The target is small ribosomal subunit protein uS15 from Dinoroseobacter shibae.

Target sequence: MSITAEEKARLIKEYATKEGDTGSPEVQIAILSSRIATLTEHFKSHKKDNHSRRGLLMMVAQRRKLLDYVKGKDEARYQKLISSLGLRR

Starting minibinder sequence: GLSPEEEIEKLFREEALEALRKMAGESPDFSMDSTEEAVRQIADALLFTLEPFIDRGDNELIRELLSAIGLSDEVIDRIIALAEEYRAAQ

In silico complex, binder last:
């Protein structure tokens, strides 16, 4: 299940690191976080959907990789991002 | 001794690695070293995703996430019980 174009546009605007930014780690992580939440809700009513299960695992892994990338480059940037997303570590 | 949080991490990692290995390759001939590293990274990322659910006592989301990766209801019940011990000790 995908997020709406309007929600995606909102996340891009909220997390862009500069004007025109549609693909920075911050934007990608925000979009992934929204998709993970939506897919987790989807799984409640579609438990036999193995395709969606594999998709969930891939997005969770991709988000962790991007978060590690940000942390390695700039700890303060990382801490601000996880705080904004409601993540603990 | 192990705190409830440390017991959760240990139990989760042991069970999640096993479950993810089965899911990734019913056949172990998907046999790249990167497959084992990927499984470990997915387990760590899942623990990171699970921790806020534990902190706020959202047992339904704990169960849904852990069910999605194939943990048994018995293991999930054990993790939830430890999560409740963790929160009670706060």

Nothing here is measured in an experiment; all structures and binding outcomes are computational predictions.

The first variant puts aspartate in place of the binder's Gln41, a helix 2 residue with no lasting target contact. As modeled, this appears to leave binding essentially unaffected. Aspartate finds no partner either, which probably explains the tie, although binder Pro52 now meets target Leu87. The starting design remains the current lead.

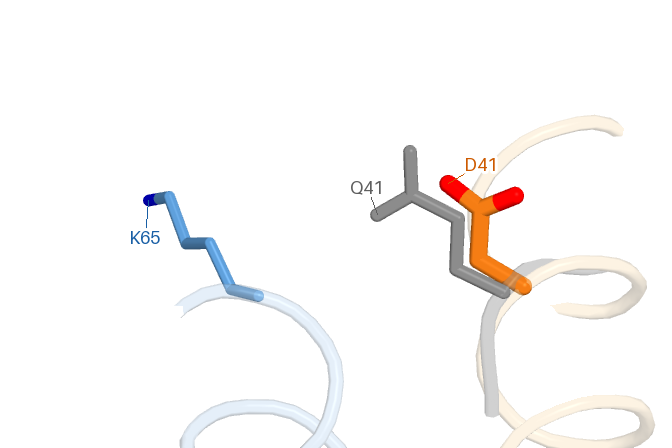
Aspartate (orange) in place of Gln41 (gray), with target Lys65 (blue). Throughout, dashed lines are the polar contacts of just the one model drawn; only those that persist from model to model count as bonds in the text.

Next is glutamate in place of Ala68, which lies against target Phe43 from helix 3 and forms a backbone hydrogen bond with target Arg53. The prediction is a large setback. No reliable bound arrangement emerges, perhaps because a long, charged side chain cannot fit where the helix approaches so closely.

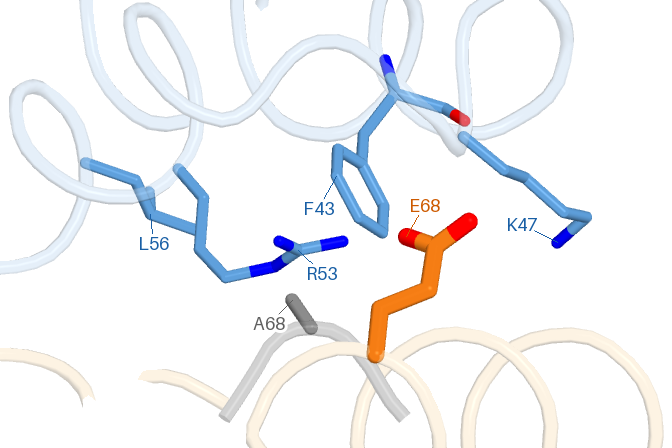
Glutamate in place of Ala68, overlaid on the earlier pose, with target Phe43, Lys47, Arg53 and Leu56.

Tryptophan goes in place of Phe48, a helix 2 residue resting on target Leu87 and Arg89. If this mutation goes ahead, the current lead is expected to be the better binder. The variant's placement is uncertain, but the larger ring may be too bulky for this patch.

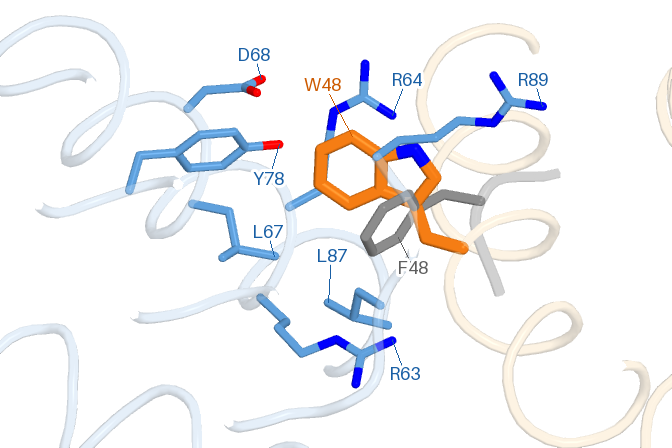
Tryptophan in place of Phe48, with target Arg63, Leu67, Tyr78, Leu87 and Arg89.

Alanine in place of Phe48 changes the same contact with target Leu87 and Arg89. Against the current lead, predicted binding is far weaker. There is no dependable pose to inspect; a lone methyl group probably leaves too much hydrophobic surface uncovered.

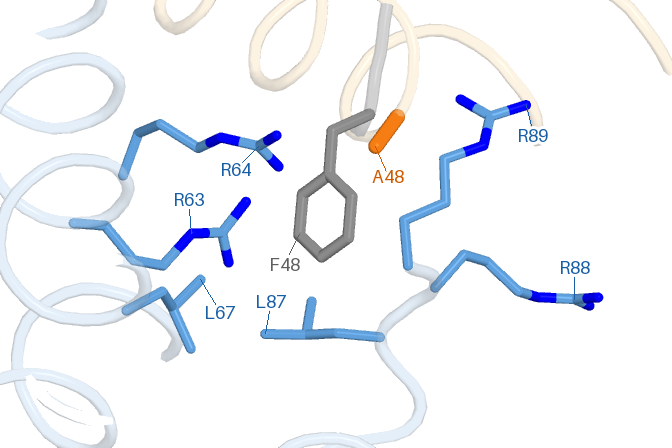
Alanine in place of Phe48, with target Arg63, Leu67, Leu87 and Arg89.

Helix 2 now takes phenylalanine in place of Ile42 and tryptophan in place of Ala45. The isoleucine grazes target Leu57 and Ala61, while the alanine sits against target Val60 and Arg64. Carrying both mutations, the variant is predicted to be a far weaker binder than the current lead. It cannot be placed with confidence. Crowding is plausible, though either ring could be responsible.

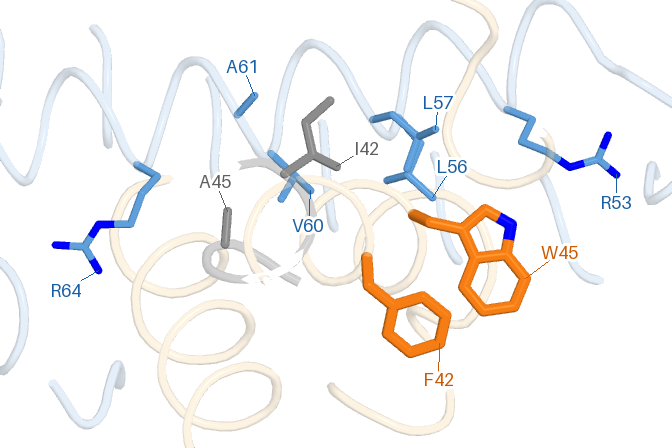
Phenylalanine in place of Ile42 and tryptophan in place of Ala45, overlaid on the earlier pose, with target Leu57, Val60, Ala61 and Arg64.

Methionine goes in place of Asp55, which forms a salt bridge from helix 2 to target Arg88. Once this mutation is made, the binder is expected to grip about as tightly as the current lead. Methionine makes no steady contact, suggesting that the bridge is dispensable. Aspartate stays.

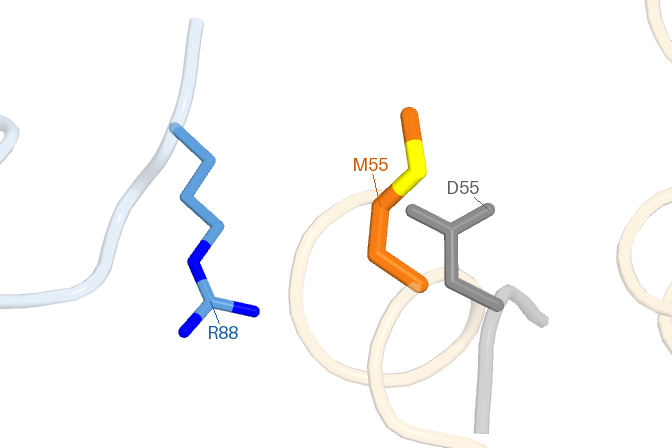
Methionine in place of Asp55, with target Arg88.

Modeled next is glutamine in place of Ile42, which only brushes target Leu57 and Ala61. It appears to enhance predicted binding and becomes the current lead. Glutamine lies against target Leu57 and hydrogen-bonds to its backbone, something a hydrocarbon side chain cannot do. That probably outweighs the loss of the backbone bond between binder Ala68 and target Arg53.

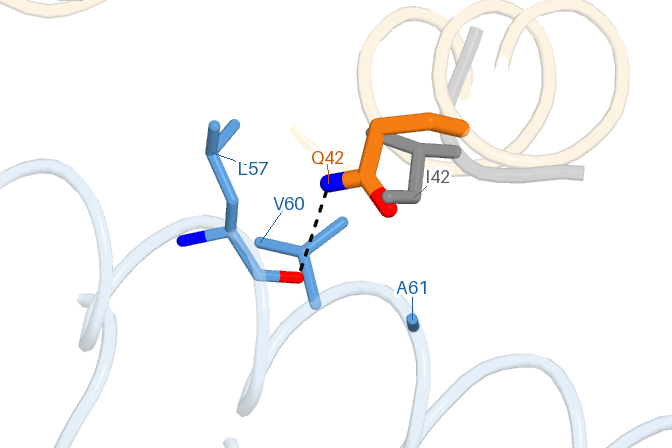
Glutamine in place of Ile42, with target Leu57, Val60 and Ala61.

Helix 3 receives glutamate in place of Leu65 and threonine in place of Ile69. The leucine lightly touches target Thr40 and Leu56, and the isoleucine skims target Leu57. In summary, the pair is a large predicted setback. No trustworthy complex results. Making these hydrophobic positions polar may disturb the interface or the binder's own core, but the two effects cannot be separated.

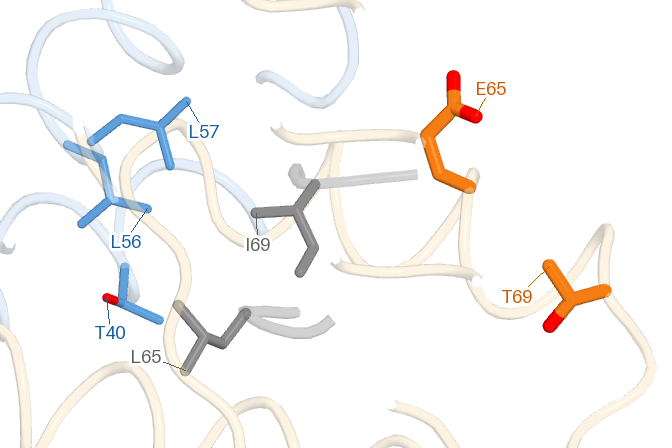
Glutamate in place of Leu65 and threonine in place of Ile69, overlaid on the earlier pose, with target Thr40, Leu56 and Leu57.

Another variant has glutamate in place of Pro52 in helix 2 and threonine in place of Leu61 in helix 3. The proline contacts target Leu87, and the leucine covers target Thr40 and Glu41. If both go ahead, the current lead is predicted to be outperformed, so both are kept. Glu52 retains the Leu87 contact and adds a salt bridge to target Arg63, which binder Phe48 now also touches. Thr61 rests on target Thr40. The new charge pair and the removal of a proline from a helix are plausible reasons, though this variant isolates neither mutation.

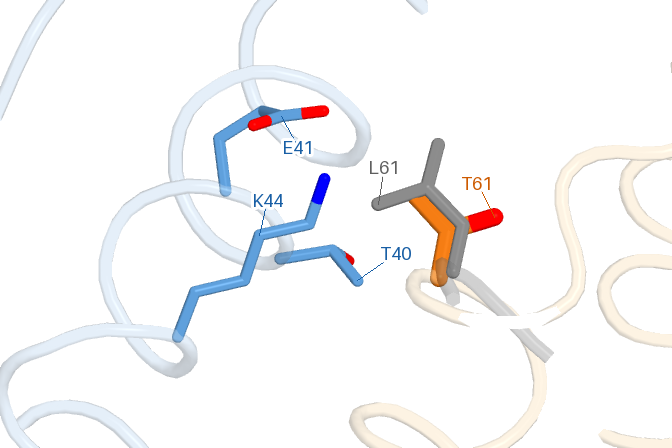
Threonine in place of Leu61, with target Thr40, Glu41 and Lys44.

Valine goes in place of Gln42, the residue hydrogen-bonded to the backbone of target Leu57. Compared with the current lead, computed binding is weaker. Valine keeps no stable target contact, probably being too short, and its side chain cannot form the bond. Binder Asp58 is no longer near the like charge of target Glu41, but this apparently does not compensate.

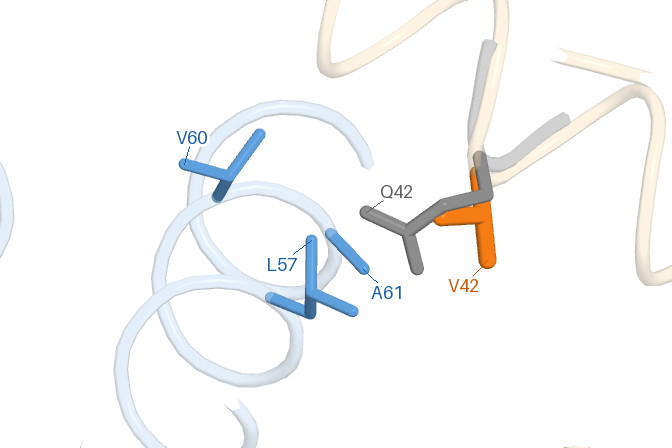
Valine in place of Gln42, with target Leu57, Val60 and Ala61.

Isoleucine in place of Leu46 comes with arginine in place of Ile69. From helix 2, Leu46 presses on target Leu57 and Val60, while Ile69 just reaches that same leucine. With this pair, the variant is expected to bind far more weakly than the current lead. Its binding mode is unresolved. Branching near the backbone at position 46 could spoil the fit, or a charge at 69 could be poorly tolerated.

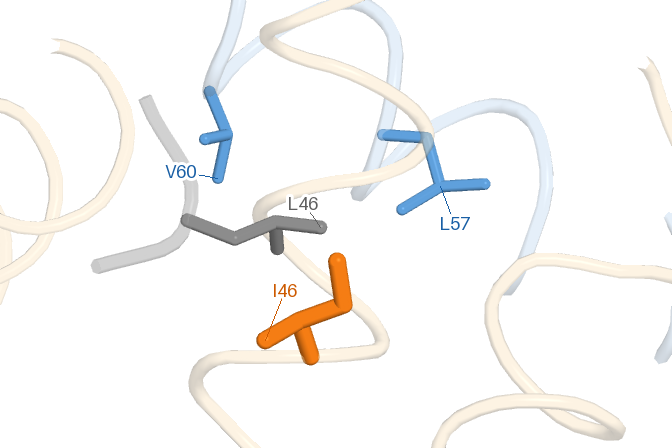
Isoleucine in place of Leu46, overlaid on the earlier pose, with target Leu57 and Val60.

Alanine goes in place of Glu64, a helix 3 residue that leans on target Phe43 and Lys44 and forms a salt bridge with target Lys47. Once it is in, the binder is predicted to grip more tightly, giving a new current lead. Alanine gives up the bridge but keeps both packing partners, and binder Thr61 gains a hydrogen bond to target Lys44. A small, helix-favoring residue may seat better here than a flexible, charged one.

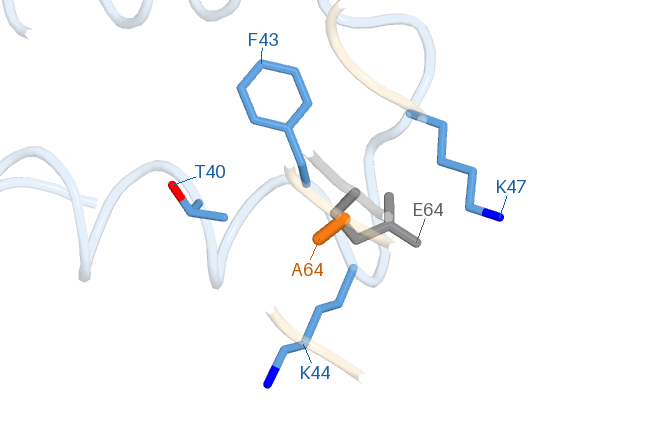
Alanine in place of Glu64, with target Thr40, Phe43, Lys44 and Lys47.

The next model has lysine in place of Glu9, which makes no steady target contact from helix 1, and leucine in place of Ala45, which abuts target Val60 and Arg64. The pair appears to impair predicted binding. Lys9 engages nothing on the target. Leu45 additionally reaches target Ala61, but binder Gln42 loses its hold on target Leu57, and binder Leu46 leaves target Val60. The larger side chain may wedge its neighbors away, though an effect of the charge reversal is not excluded.

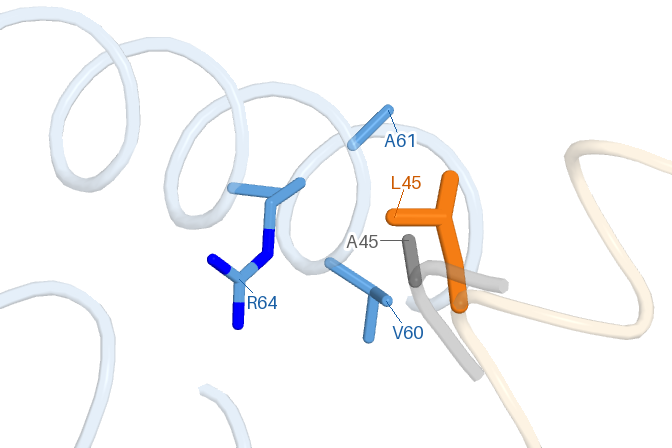
Leucine in place of Ala45, with target Val60, Ala61 and Arg64.

Methionine in place of Gln42 is paired with glutamate in place of Ala64. The glutamine bonds to target Leu57, and the alanine meets target Phe43 and Lys44. The computed result is a setback. Met42 touches target Leu57 and Ala61 without the hydrogen bond, while Glu64 regains target Lys47 but loses Lys44. Elsewhere, binder Thr61 loses its bond to target Lys44, and binder Phe30 reaches target Arg54. Both mutations undo earlier gains, so both may contribute.

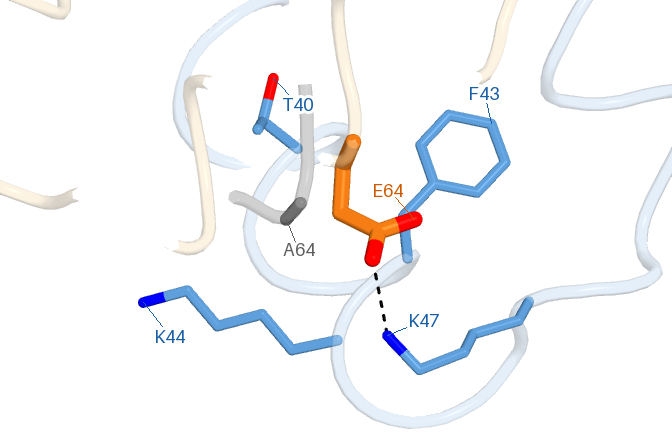
Glutamate in place of Ala64, with target Thr40, Phe43, Lys44 and Lys47.

Leucine goes in place of Thr61, which by now touches target Thr40 and hydrogen-bonds to target Glu41 and Lys44. If this goes ahead, the current lead is expected to be roughly matched, and threonine stays. Leucine covers target Thr40 and Glu41, while binder Thr49 slips off target Val60. Packing seems able to stand in for the hydrogen bonds, which points to Glu52 as the likelier source of the earlier paired gain.

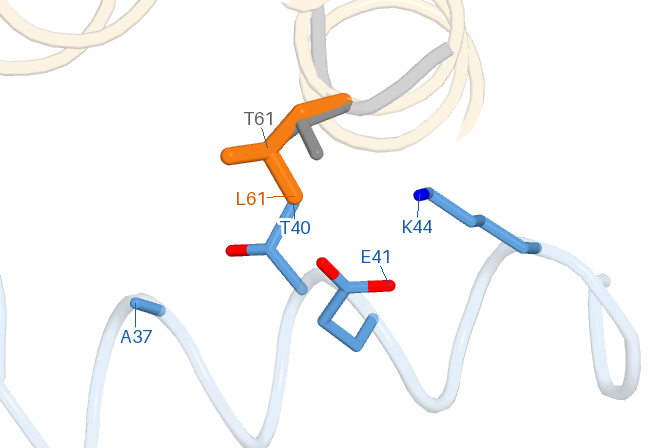
Leucine in place of Thr61, with target Ala37, Thr40, Glu41 and Lys44.

Leucine in place of Asp33 accompanies leucine in place of Phe48. Asp33 is a loop residue without a regular target partner, whereas Phe48 contacts target Arg63, Leu67 and Leu87. Carrying both, the variant is predicted to be the stronger binder and becomes the current lead. Leu33 grazes target Leu57, and Leu48 settles against target Leu87 and Arg89. In the binder's loop, Asp29 gains a backbone hydrogen bond to target Arg54, and Phe30 meets target Asn50. A better-seated loop or a better fit at 48 could explain the gain, despite some lost packing elsewhere and binder Arg13 nearing the like charge of target Arg89.

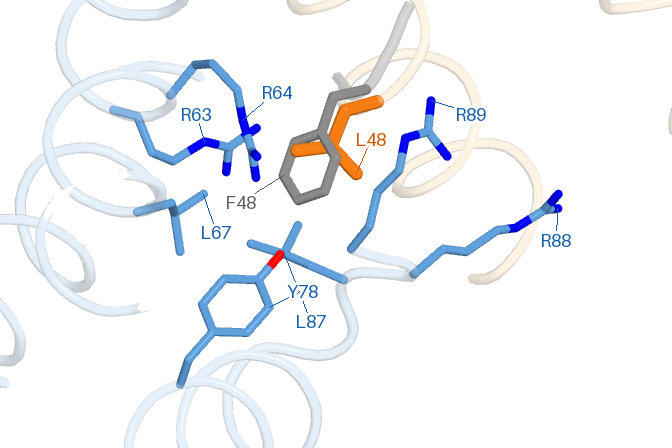
Leucine in place of Phe48, with target Arg63, Leu67, Leu87 and Arg89.

Phenylalanine in place of Leu48 is combined with leucine in place of Thr61. Leu48 lies on target Leu87 and Arg89, and Thr61 touches target Thr40 and bonds to target Glu41. Against the current lead, modeled binding is weaker. The ring adds contacts with target Arg63, Arg64 and Leu67, and Leu61 covers target Thr40 and Glu41. Meanwhile, the salt bridge of binder Glu5 and the packing of binder Glu51 shift from target Arg88 to Arg89. Since leucine at 61 was neutral alone, phenylalanine is the likelier cause, though its broader contacts do not explain why.

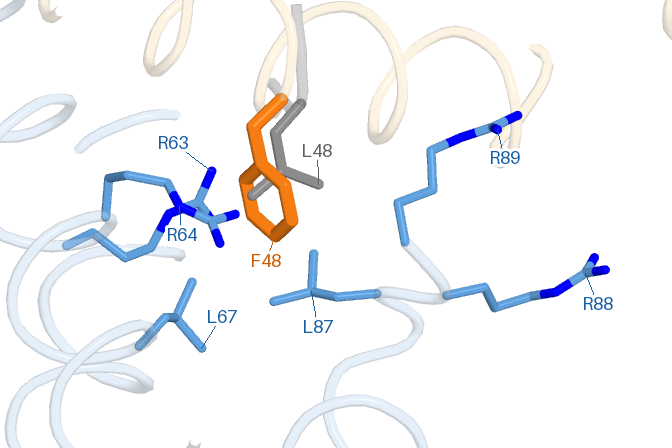
Phenylalanine in place of Leu48, with target Arg63, Arg64, Leu67, Leu87, Arg88 and Arg89.

The best design overall carries Leu33, Gln42, Leu48, Glu52, Thr61 and Ala64. It is predicted to bind far better than the start, with a confidently modeled interface.

Final sequence: GLSPEEEIEKLFREEALEALRKMAGESPDFSMLSTEEAVRQQADALLLTLEEFIDRGDNETIRALLSAIGLSDEVIDRIIALAEEYRAAQ

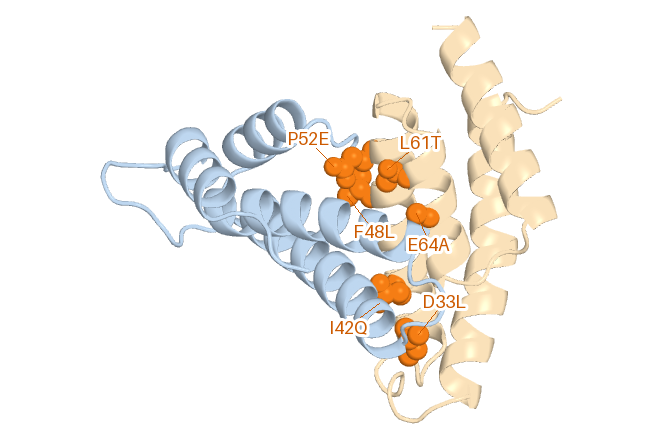
The final complex, with the target pale blue, the binder pale orange and side chains that differ from the start as orange spheres.

The predictions favor a binder whose helix 2 covers the target's hydrophobic Leu57, Val60 and Leu87, with polar partners alongside. That means glutamine at binder position 42 to reach the target's backbone, a small residue at 45, leucine at 46 and a medium-sized hydrophobic side chain at 48. Binder Thr49 and Glu52 engage target Arg63, and binder Glu51 pairs with target Arg88 and Arg89. On helix 3, alanines at 64 and 68 suit the surface around target Phe43, while 61 accepts threonine or leucine.

The models disfavor alanine or tryptophan at 48, valine at 42 and glutamate at 64 or 68. Paired mutations also suggest avoiding bulk at 45 and polar residues at 65 and 69. Extra contacts alone are a poor guide: the salt bridge from 55 appears dispensable, and predicted binding improves when the one from 64 is given up.